Swap-by-swap changes to a minibinder against a Nudix hydrolase domain-containing protein

The target was a Nudix hydrolase domain-containing protein from Actinomycetota, possibly a single domain of it.

Target sequence: MWSGAVADASDDSHPIIERTEEFEGRVWSVVRDRVGFGHHEATRDVIIHPGAVAIIAVDDEDRILLIRQYRHPVAMYMFEPPAGLLDATGELPLETARRELAEEAGVRASQWNVLVDLFNSPGGSSEAIRVFLARGLESLPGGRPHTGEAEEAHLPQAWVPLAEAVDLVLHGRVGSPSAVAGILALAALPTRNEGDLRPANDPWNARAWLEANSRVRRV

Starting binder sequence: SDIILEFDADDPEWKDFIRDLLGLNVSDETIEAVFALVEELAESNPYIRVTVDADDSDVDSDY

In silico complex, binder last:
Amino acid sequence: MWSGAVADASDDSHPIIERTEEFEGRVWSVVRDRVGFGHHEATRDVIIHPGAVAIIAVDDEDRILLIRQYRHPVAMYMFEPPAGLLDATGELPLETARRELAEEAGVRASQWNVLVDLFNSPGGSSEAIRVFLARGLESLPGGRPHTGEAEEAHLPQAWVPLAEAVDLVLHGRVGSPSAVAGILALAALPTRNEGDLRPANDPWNARAWLEANSRVRRV
Amino acid sequence: SDIILEFDADDPEWKDFIRDLLGLNVSDETIEAVFALVEELAESNPYIRVTVDADDSDVDSDY
Repeated sequence: MWSGAVADASDDSHPIIERTEEFEGRVWSVVRDRVGFGHHEATRDVIIHPGAVAIIAVDDEDRILLIRQYRHPVAMYMFEPPAGLLDATGELPLETARRELAEEAGVRASQWNVLVDLFNSPGGSSEAIRVFLARGLESLPGGRPHTGEAEEAHLPQAWVPLAEAVDLVLHGRVGSPSAVAGILALAALPTRNEGDLRPANDPWNARAWLEANSRVRRV
Repeated sequence: SDIILEFDADDPEWKDFIRDLLGLNVSDETIEAVFALVEELAESNPYIRVTVDADDSDVDSDY
């Protein structure tokens, strides 16, 4: 029976007795925590991540944008929404999302909502991802790729109708967490009241908790 | 349903991009026709924008 009591909950009953930074990478760090469990202790190795945003950008014909990107940790090319790290000083998550969409797709959006929040891999990483929904797309001036300029290769992009994107996920062709979560959350909206979309400035309690508890990588 | 593809045909991985994206719903024959069209278009401009009807029937170039 659903009681409405099932929810993820923050917990402060397991203190960090000692933290050692074992590795400081370019984006994230690895720490080793000695953690209290009542009268016992346990060691946990944790990737301390800055967090990220991703954008499910939807055009007027209900296509979503996917970018094909090489992901070295899995040695795969993956199809993903535009995304960016939350590592810029003084930038709110929505501001990061707007900037990344403009930079990666050459568009801006007039309507923004929070679509879904997720922890990417909580068994080992503090990475929390906010996935935004962006609608009302408009091309930015000068957004086309330059012919003959090779400063940096433009990643391949596809605008994929939502139904086809769902099929890619369900057949195991798209497996990036922000793509899977964002595509399936968007597809679920017609079976739920779309008037319940979360505002773009909806509180992100999970990230606020992580920030307050030494789980967000600062540069 | 129309899928819009944007990519650089000078990128050696462009065929894999197309195959990875379209291979679920589009025949090998149609994929090869897309490759031939892209190679022809890329002779004048390597920055490709094409529209593919996922019903395995048409490929269009947008300029």

All structures and binding changes described here were predicted by computation, not observed in experiments.

1. Mutant: D2N/Y47Q/Y63N; predicted classification: about affinity-neutral. In the binder's first strand, Asn2 kept the hydrogen bond that Asp2 had made to the target's Arg63, presumably because that bond used the backbone. In the second strand, Gln47 gave up the contact between Tyr47 and the target's His146, at no evident net cost. The binder's last residue, 63, had no lasting contact in either form. The starting design remained the running best.

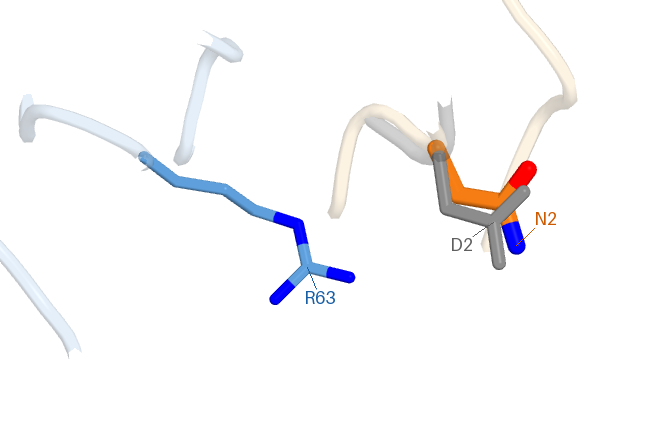
Close-up of D2N beside the target's Arg63, with the old side chain in gray, the new one in orange and target residues in blue. These views use one predicted model apiece and draw its polar contacts as dashes; the text counts only contacts that most of the models share.

2. Swapping in E13D/D16E/F17Y was predicted to leave a much weaker binder, which the model could not place reliably. Phe17, in the binder's first helix, had nestled among the target's Arg68, Phe79, Pro156, Gln157 and Ala158, whereas the binder's Glu13 and Asp16 had only grazed the surface. A tyrosine hydroxyl may have been hard to accommodate in that largely nonpolar site, although the other swaps could have shared the blame.

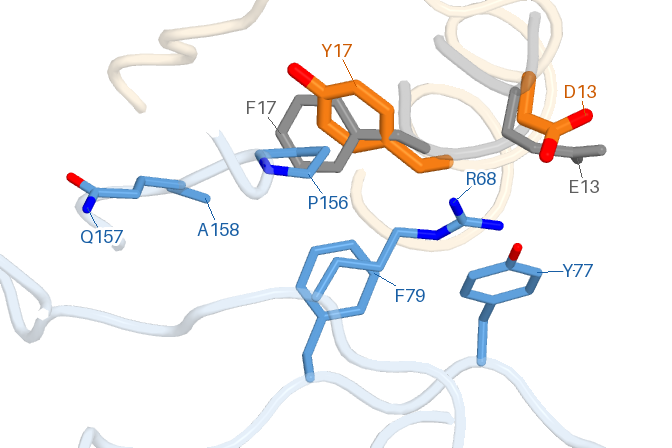
F17Y and E13D with the target's Arg68, Tyr77, Phe79 and Pro156 to Ala158.

3. Seemingly, the S1E/E6R/E13G mutant's predicted affinity was far lower than that of the running best, and its position on the target was uncertain. The binder's Ser1 had rested on the target's Pro161 and hydrogen-bonded to Glu164, so a glutamate there could have brought like charges together. The binder's Glu6 had paired with the target's Gln157, backbone to backbone. Arginine could in principle do the same, while glycine may have loosened the loop at binder position 13. These effects could not be separated.

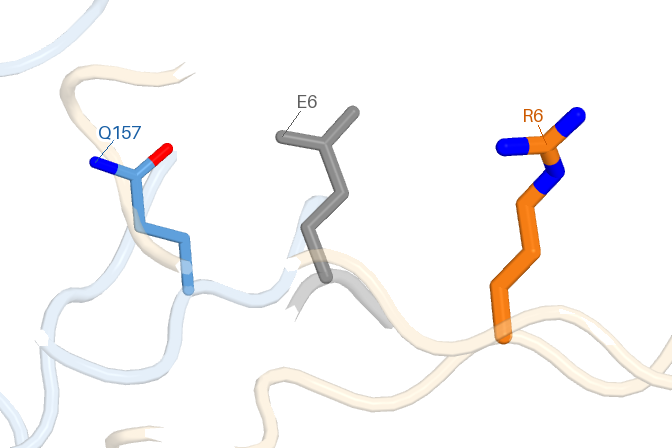
E6R near the target's Gln157, with the mutant superimposed on the earlier design's pose.

4. Mutant: S1I/I3M/E6I; predicted classification: strongly affinity-reducing. No dependable binding arrangement emerged. All three swaps lay in or just before the binder strand that paired with the target. Ile1 lacked the hydroxyl that serine could offer the target's Glu164, and Met3 replaced a branched, strand-favoring residue lying lightly against the target's Trp159, Val160 and Pro161. Isoleucine generally suits strands, so the backbone pairing at position 6 gave no obvious reason for the loss.

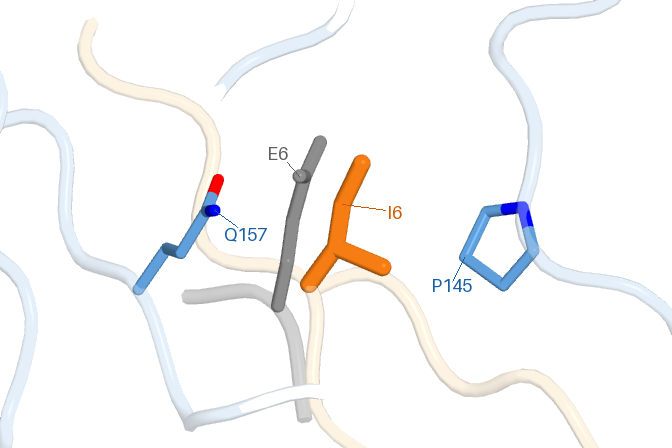
E6I near the target's Pro145 and Gln157, overlaid on the earlier design's pose.

5. Swapping in S1F/E6L/A54K gave a binder expected to be far weaker, again without a trustworthy placement. Lys54 replaced a binder loop alanine that had just reached the target's Glu164, but any attraction between the charges did not rescue the mutant. As in mutants 3 and 4, the binder's Ser1 and Glu6 were replaced together. This suggested that at least one of them mattered, without showing which.

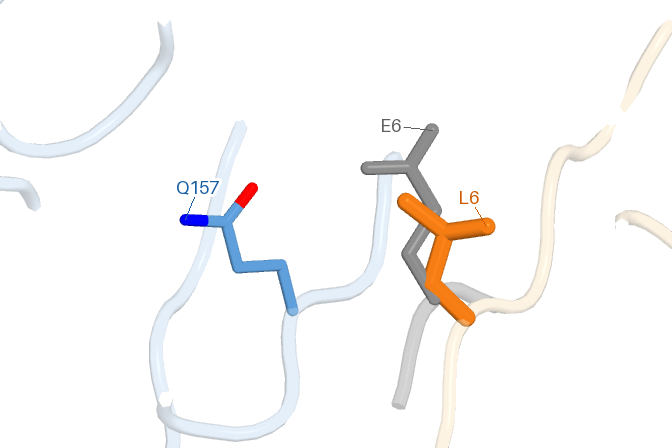
E6L beside the target's Gln157, shown in the earlier design's pose.

6. The S44T mutant's computed affinity appeared about the same as that of the running best. Position 44 sat in the binder's second helix, and neither serine nor threonine engaged the target consistently. An extra methyl group away from the interface had little to act on, and the starting design was retained.

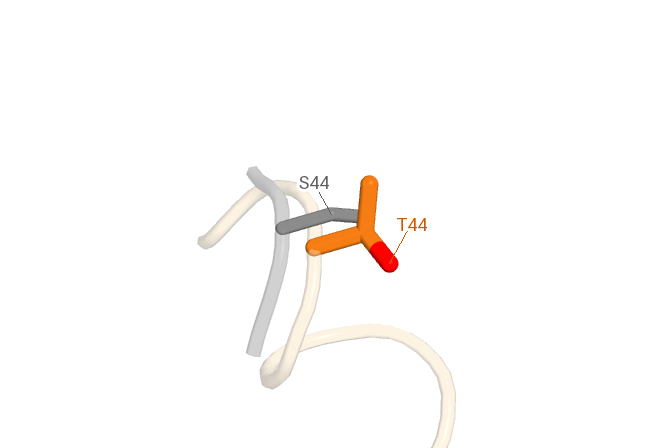
S44T, with no target residue near enough to be drawn.

7. Mutant: Y47G; predicted classification: strongly affinity-reducing. The binder's Tyr47 had leaned on the target's His146, and with glycine the model could not settle on a complex. Losing that contact was unlikely to be the whole explanation, since Gln47 had also lost it in mutant 1 without apparent harm. More plausibly, flexible glycine destabilized the binder's second strand, where glutamine had been tolerated.

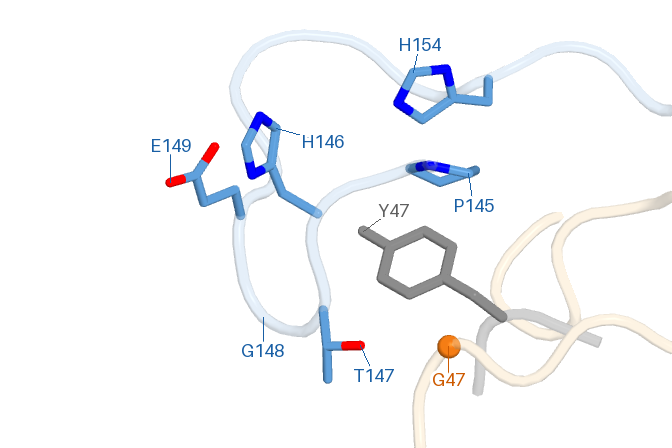
Y47G against the target's Pro145 to Glu149 and His154, superimposed on the earlier design's pose.

8. Swapping in N25F made the design a much stronger binder of the target in the prediction. Asn25, in the binder's first helix, had only brushed the target's Glu164. Phe25 lay against Glu164, Asp167 and Leu168 on a target helix, and the binder's Leu21 gained contact with the target's Val160. The ring probably covered the leucine and the carbon portions of the acidic side chains, extending the nonpolar interface as a small, polar asparagine could not. This mutant became the running best.

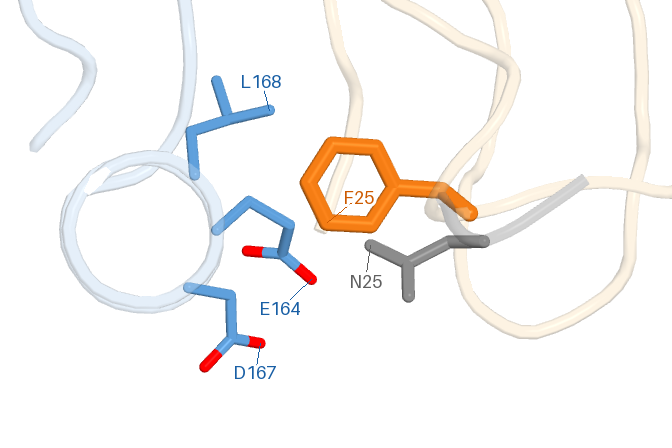
N25F with the target's Glu164, Asp167 and Leu168.

9. Seemingly, the T51E mutant's modelled affinity was little different from that of the running best, which now carried Phe25. Neither residue at this position in the binder's second strand held a contact with the target. The added negative charge apparently met nothing to attract or repel, and the swap was not kept.

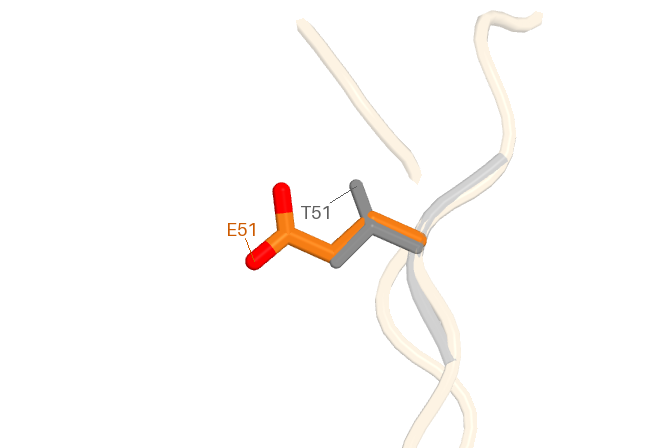
T51E, with no target residue within drawing range.

10. Mutant: I3L; predicted classification: strongly affinity-reducing. The binder's Ile3 had made only light contact with the target's Trp159, Val160 and Pro161, yet its isomer left the binding arrangement unresolved. Those contacts did not explain so large an effect. Isoleucine branches next to the backbone and favors strands, so it may have supported the binder's pairing edge or its core. That reading also fitted mutant 4, in which methionine occupied this position.

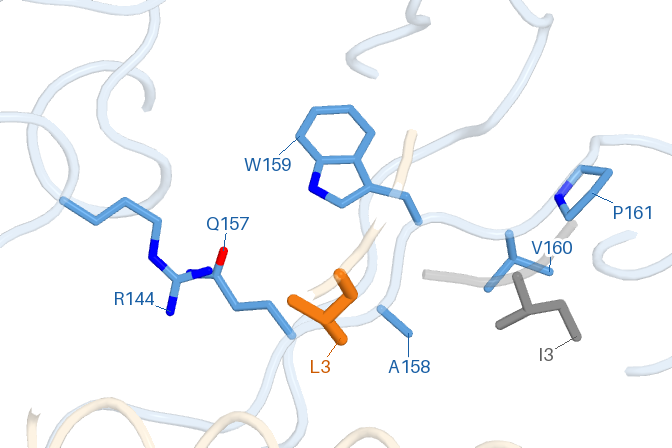
I3L near the target's Arg144 and Gln157 to Pro161, overlaid on the earlier design's pose.

11. Swapping in D2P/E13N/F17H left a binder predicted to be weaker. Pro2 preserved the backbone bond to the target's Arg63, and Asn13 hydrogen-bonded to the target's Tyr77, against which Glu13 had rested. His17 hydrogen-bonded to the target's Arg68 and still touched Pro156, but lost phenylalanine's contacts with Phe79, Gln157 and Ala158. The binder's Asp20 also came away from Phe79, while its Ser1 gained a bond to the backbone of the target's Glu61. The new polar bonds apparently did not repay the lost packing, though no swap was tested alone.

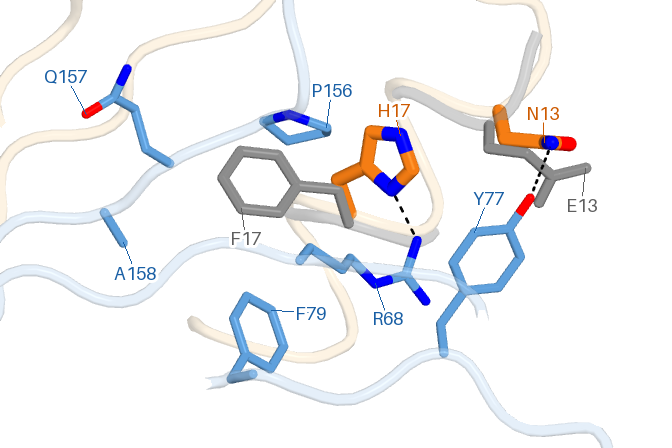
F17H and E13N among the target's Arg68, Tyr77, Phe79 and Pro156 to Ala158.

12. The I4A/D20E/L24E mutant's predicted affinity came out far below that of the running best. Ala4 kept the backbone pairing and contact with the target's Trp159 but no longer reached Arg63, which also lost its bond to the binder's Asp2. Glu20 preserved aspartate's salt bridge to the target's Arg68. Glu24 formed a salt bridge with the target's Arg173 but gave up leucine's contacts with Asp167 and His171, and the binder's Phe25 also parted from Asp167. Reduced nonpolar coverage, along with a new negative charge near Asp167, may have outweighed the added bridge.

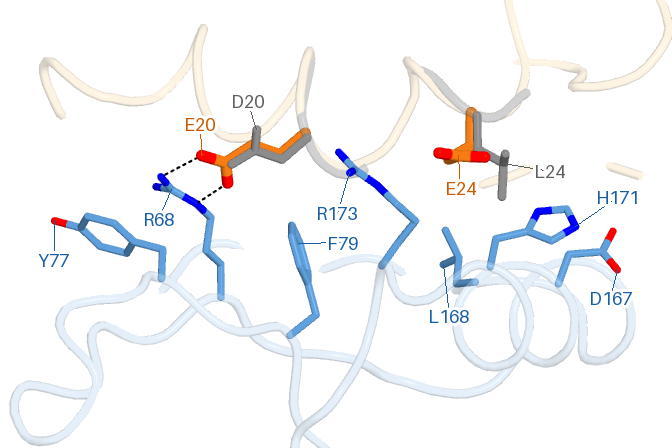
L24E and D20E with the target's Arg68, Phe79, Asp167, Leu168, His171 and Arg173.

13. Mutant: D8N; predicted classification: about affinity-neutral. At position 8 of the binder's first strand, neither aspartate nor the similarly sized asparagine made a lasting contact with the target. Removing the charge alone seemed to accomplish little, and the running best was unchanged.

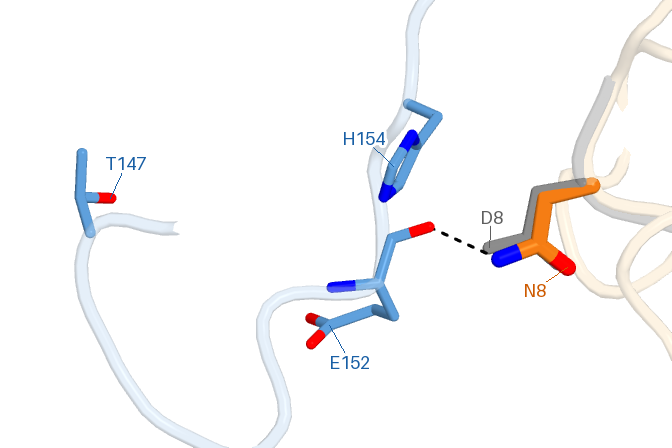
D8N near the target's Thr147, Glu152 and His154.

14. Swapping in L5Y/E13D/L21N was computed to leave a far weaker binder, with no reliable placement. The binder's Leu21 had sat against the target's Phe79, Ala158 and Val160, and its Leu5 against Ala158. A polar asparagine and a bulky tyrosine were both plausible misfits for this hydrophobic patch. The shorter Asp13 might also have lost the target's Tyr77, so the cause could not be assigned to one swap.

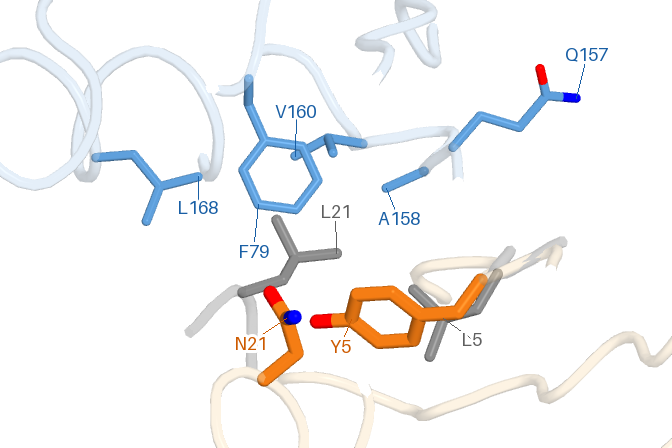
L21N and L5Y with the target's Phe79, Gln157, Ala158, Val160 and Leu168.

15. Seemingly, the R49I mutant's expected affinity matched that of the running best fairly closely. Position 49, in the binder's second strand, stayed clear of the target with either side chain. Elsewhere, the binder's Glu6 settled against the target's Gln157, and its Tyr47 against His154. These additions brought no clear benefit, and the swap was dropped.

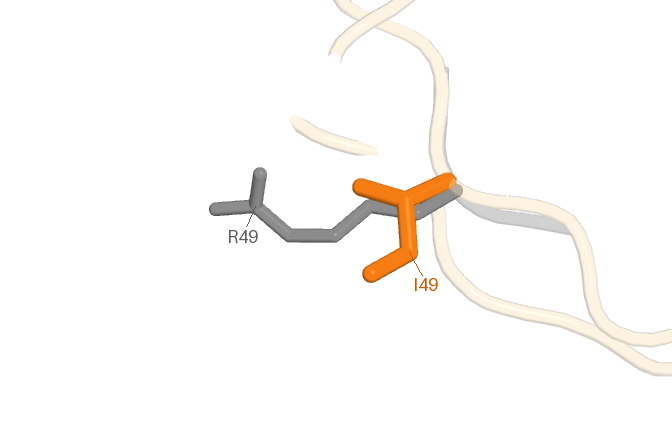
R49I, with no target residue close enough to appear.

16. Mutant: D2S/E13Q/L24F; predicted classification: about affinity-neutral. Ser2 kept the backbone bond to the target's Arg63 and added another hydrogen bond to it. Gln13 stayed against the target's Tyr77 and bonded to Arg68. Phe24 covered the same target residues as leucine: Asp167, Leu168, His171 and Arg173. The binder's Phe25 lost contact with Asp167, while its Asp55 no longer sat near the target's like-charged Glu164. Gains and losses may have cancelled, and none of the swaps was adopted here.

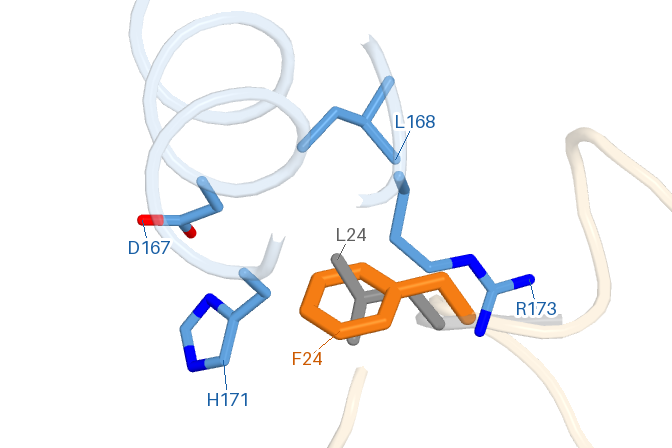
L24F with the target's Asp167, Leu168, His171 and Arg173.

17. Swapping in D8Y/E13Q/A54L produced a stronger binder of the target, according to the prediction. Where Asp8 had held no contact, Tyr8 lay against the target's Pro145, His146 and His154 and hydrogen-bonded to the Pro145 backbone. Gln13 again engaged the target's Arg68 and Tyr77, and Leu54 pressed on Glu164, which alanine had only skimmed. The binder's Ile3 settled onto the target's Val160, and its Asp55 was again no longer close to Glu164. Because the Gln13 and Asp55 changes had also appeared in neutral mutant 16, Tyr8 and Leu54 were the likelier contributors, though neither was isolated. All three swaps entered the running best.

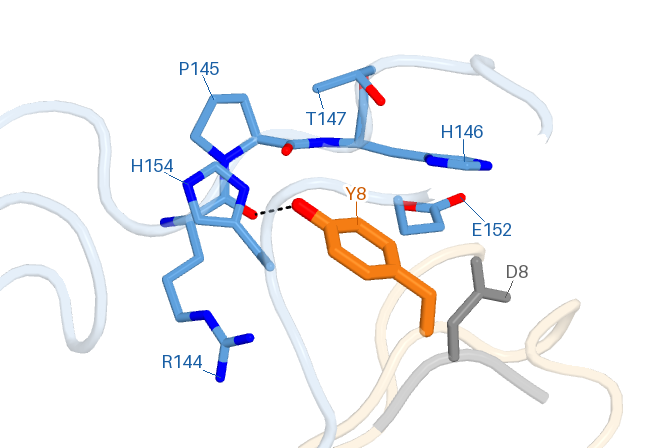
D8Y beside the target's Arg144 to Thr147, Glu152 and His154.

18. The I4F mutant's predicted affinity appeared far lower than that of the updated running best, and the model found no convincing complex. The binder's Ile4 had fitted against the target's Arg63 and Trp159 while pairing with the Trp159 backbone. A large, rigid ring may have crowded this site and disturbed the pairing. Together with the contact lost by Ala4 in mutant 12, this suggested a need for a medium-sized side chain. The swap was not kept.

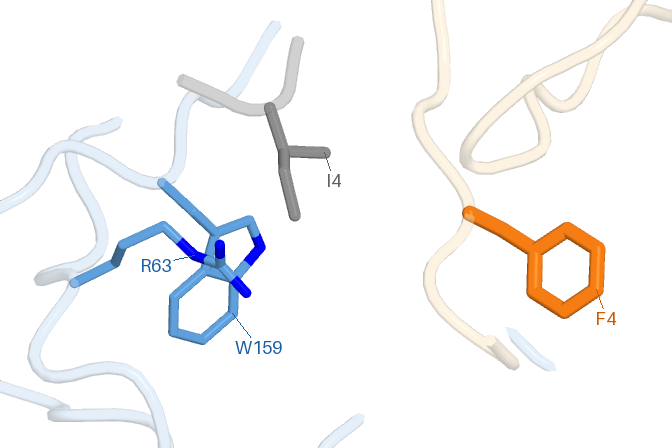
I4F with the target's Arg63 and Trp159, superimposed on the earlier design's pose.

The best design overall was mutant 17, which carried D8Y/E13Q/N25F/A54L relative to the start and was predicted to bind far more strongly.

Final binder sequence: SDIILEFYADDPQWKDFIRDLLGLFVSDETIEAVFALVEELAESNPYIRVTVDLDDSDVDSDY

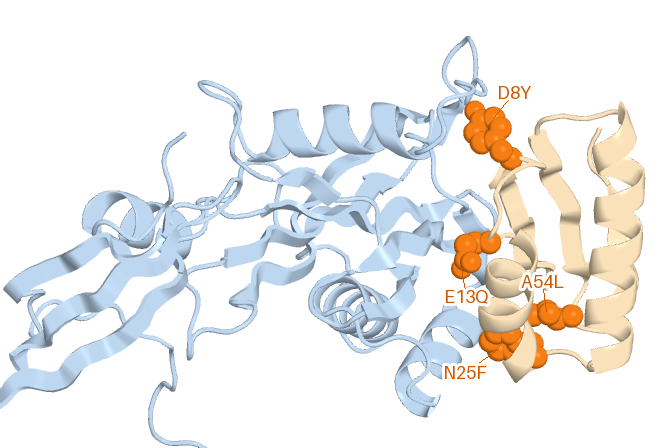
The whole final complex, with the target in pale blue, the binder in pale orange and the side chains that differ from the start as orange spheres.

For this target, the predictions favored a binder strand paired with the backbone of the target's Gln157 and Trp159, with isoleucine at binder positions 3 and 4 and with Ser1 and Glu6 left in place. They also favored a nonpolar helix face: the binder's Phe17 and Leu21 over the target's Phe79 and its Pro156 to Val160 stretch, and leucine or phenylalanine at 24 with phenylalanine at 25 over the target helix around Leu168. N25F was the only swap shown to raise predicted affinity by itself. Around this core, the best design had an acidic residue at 20 for the target's Arg68, tyrosine at 8 for the loop around His146, glutamine at 13 for Arg68 and Tyr77, and leucine at 54 for Glu164.

The predictions disfavored reshaping binder positions 3 and 4, placing glycine at 47, and mutants that put polar or charged groups at 17, 21 or 24, even when these formed new hydrogen bonds or salt bridges. The swaps tried at binder positions 44, 49 and 51, away from the target, made little predicted difference.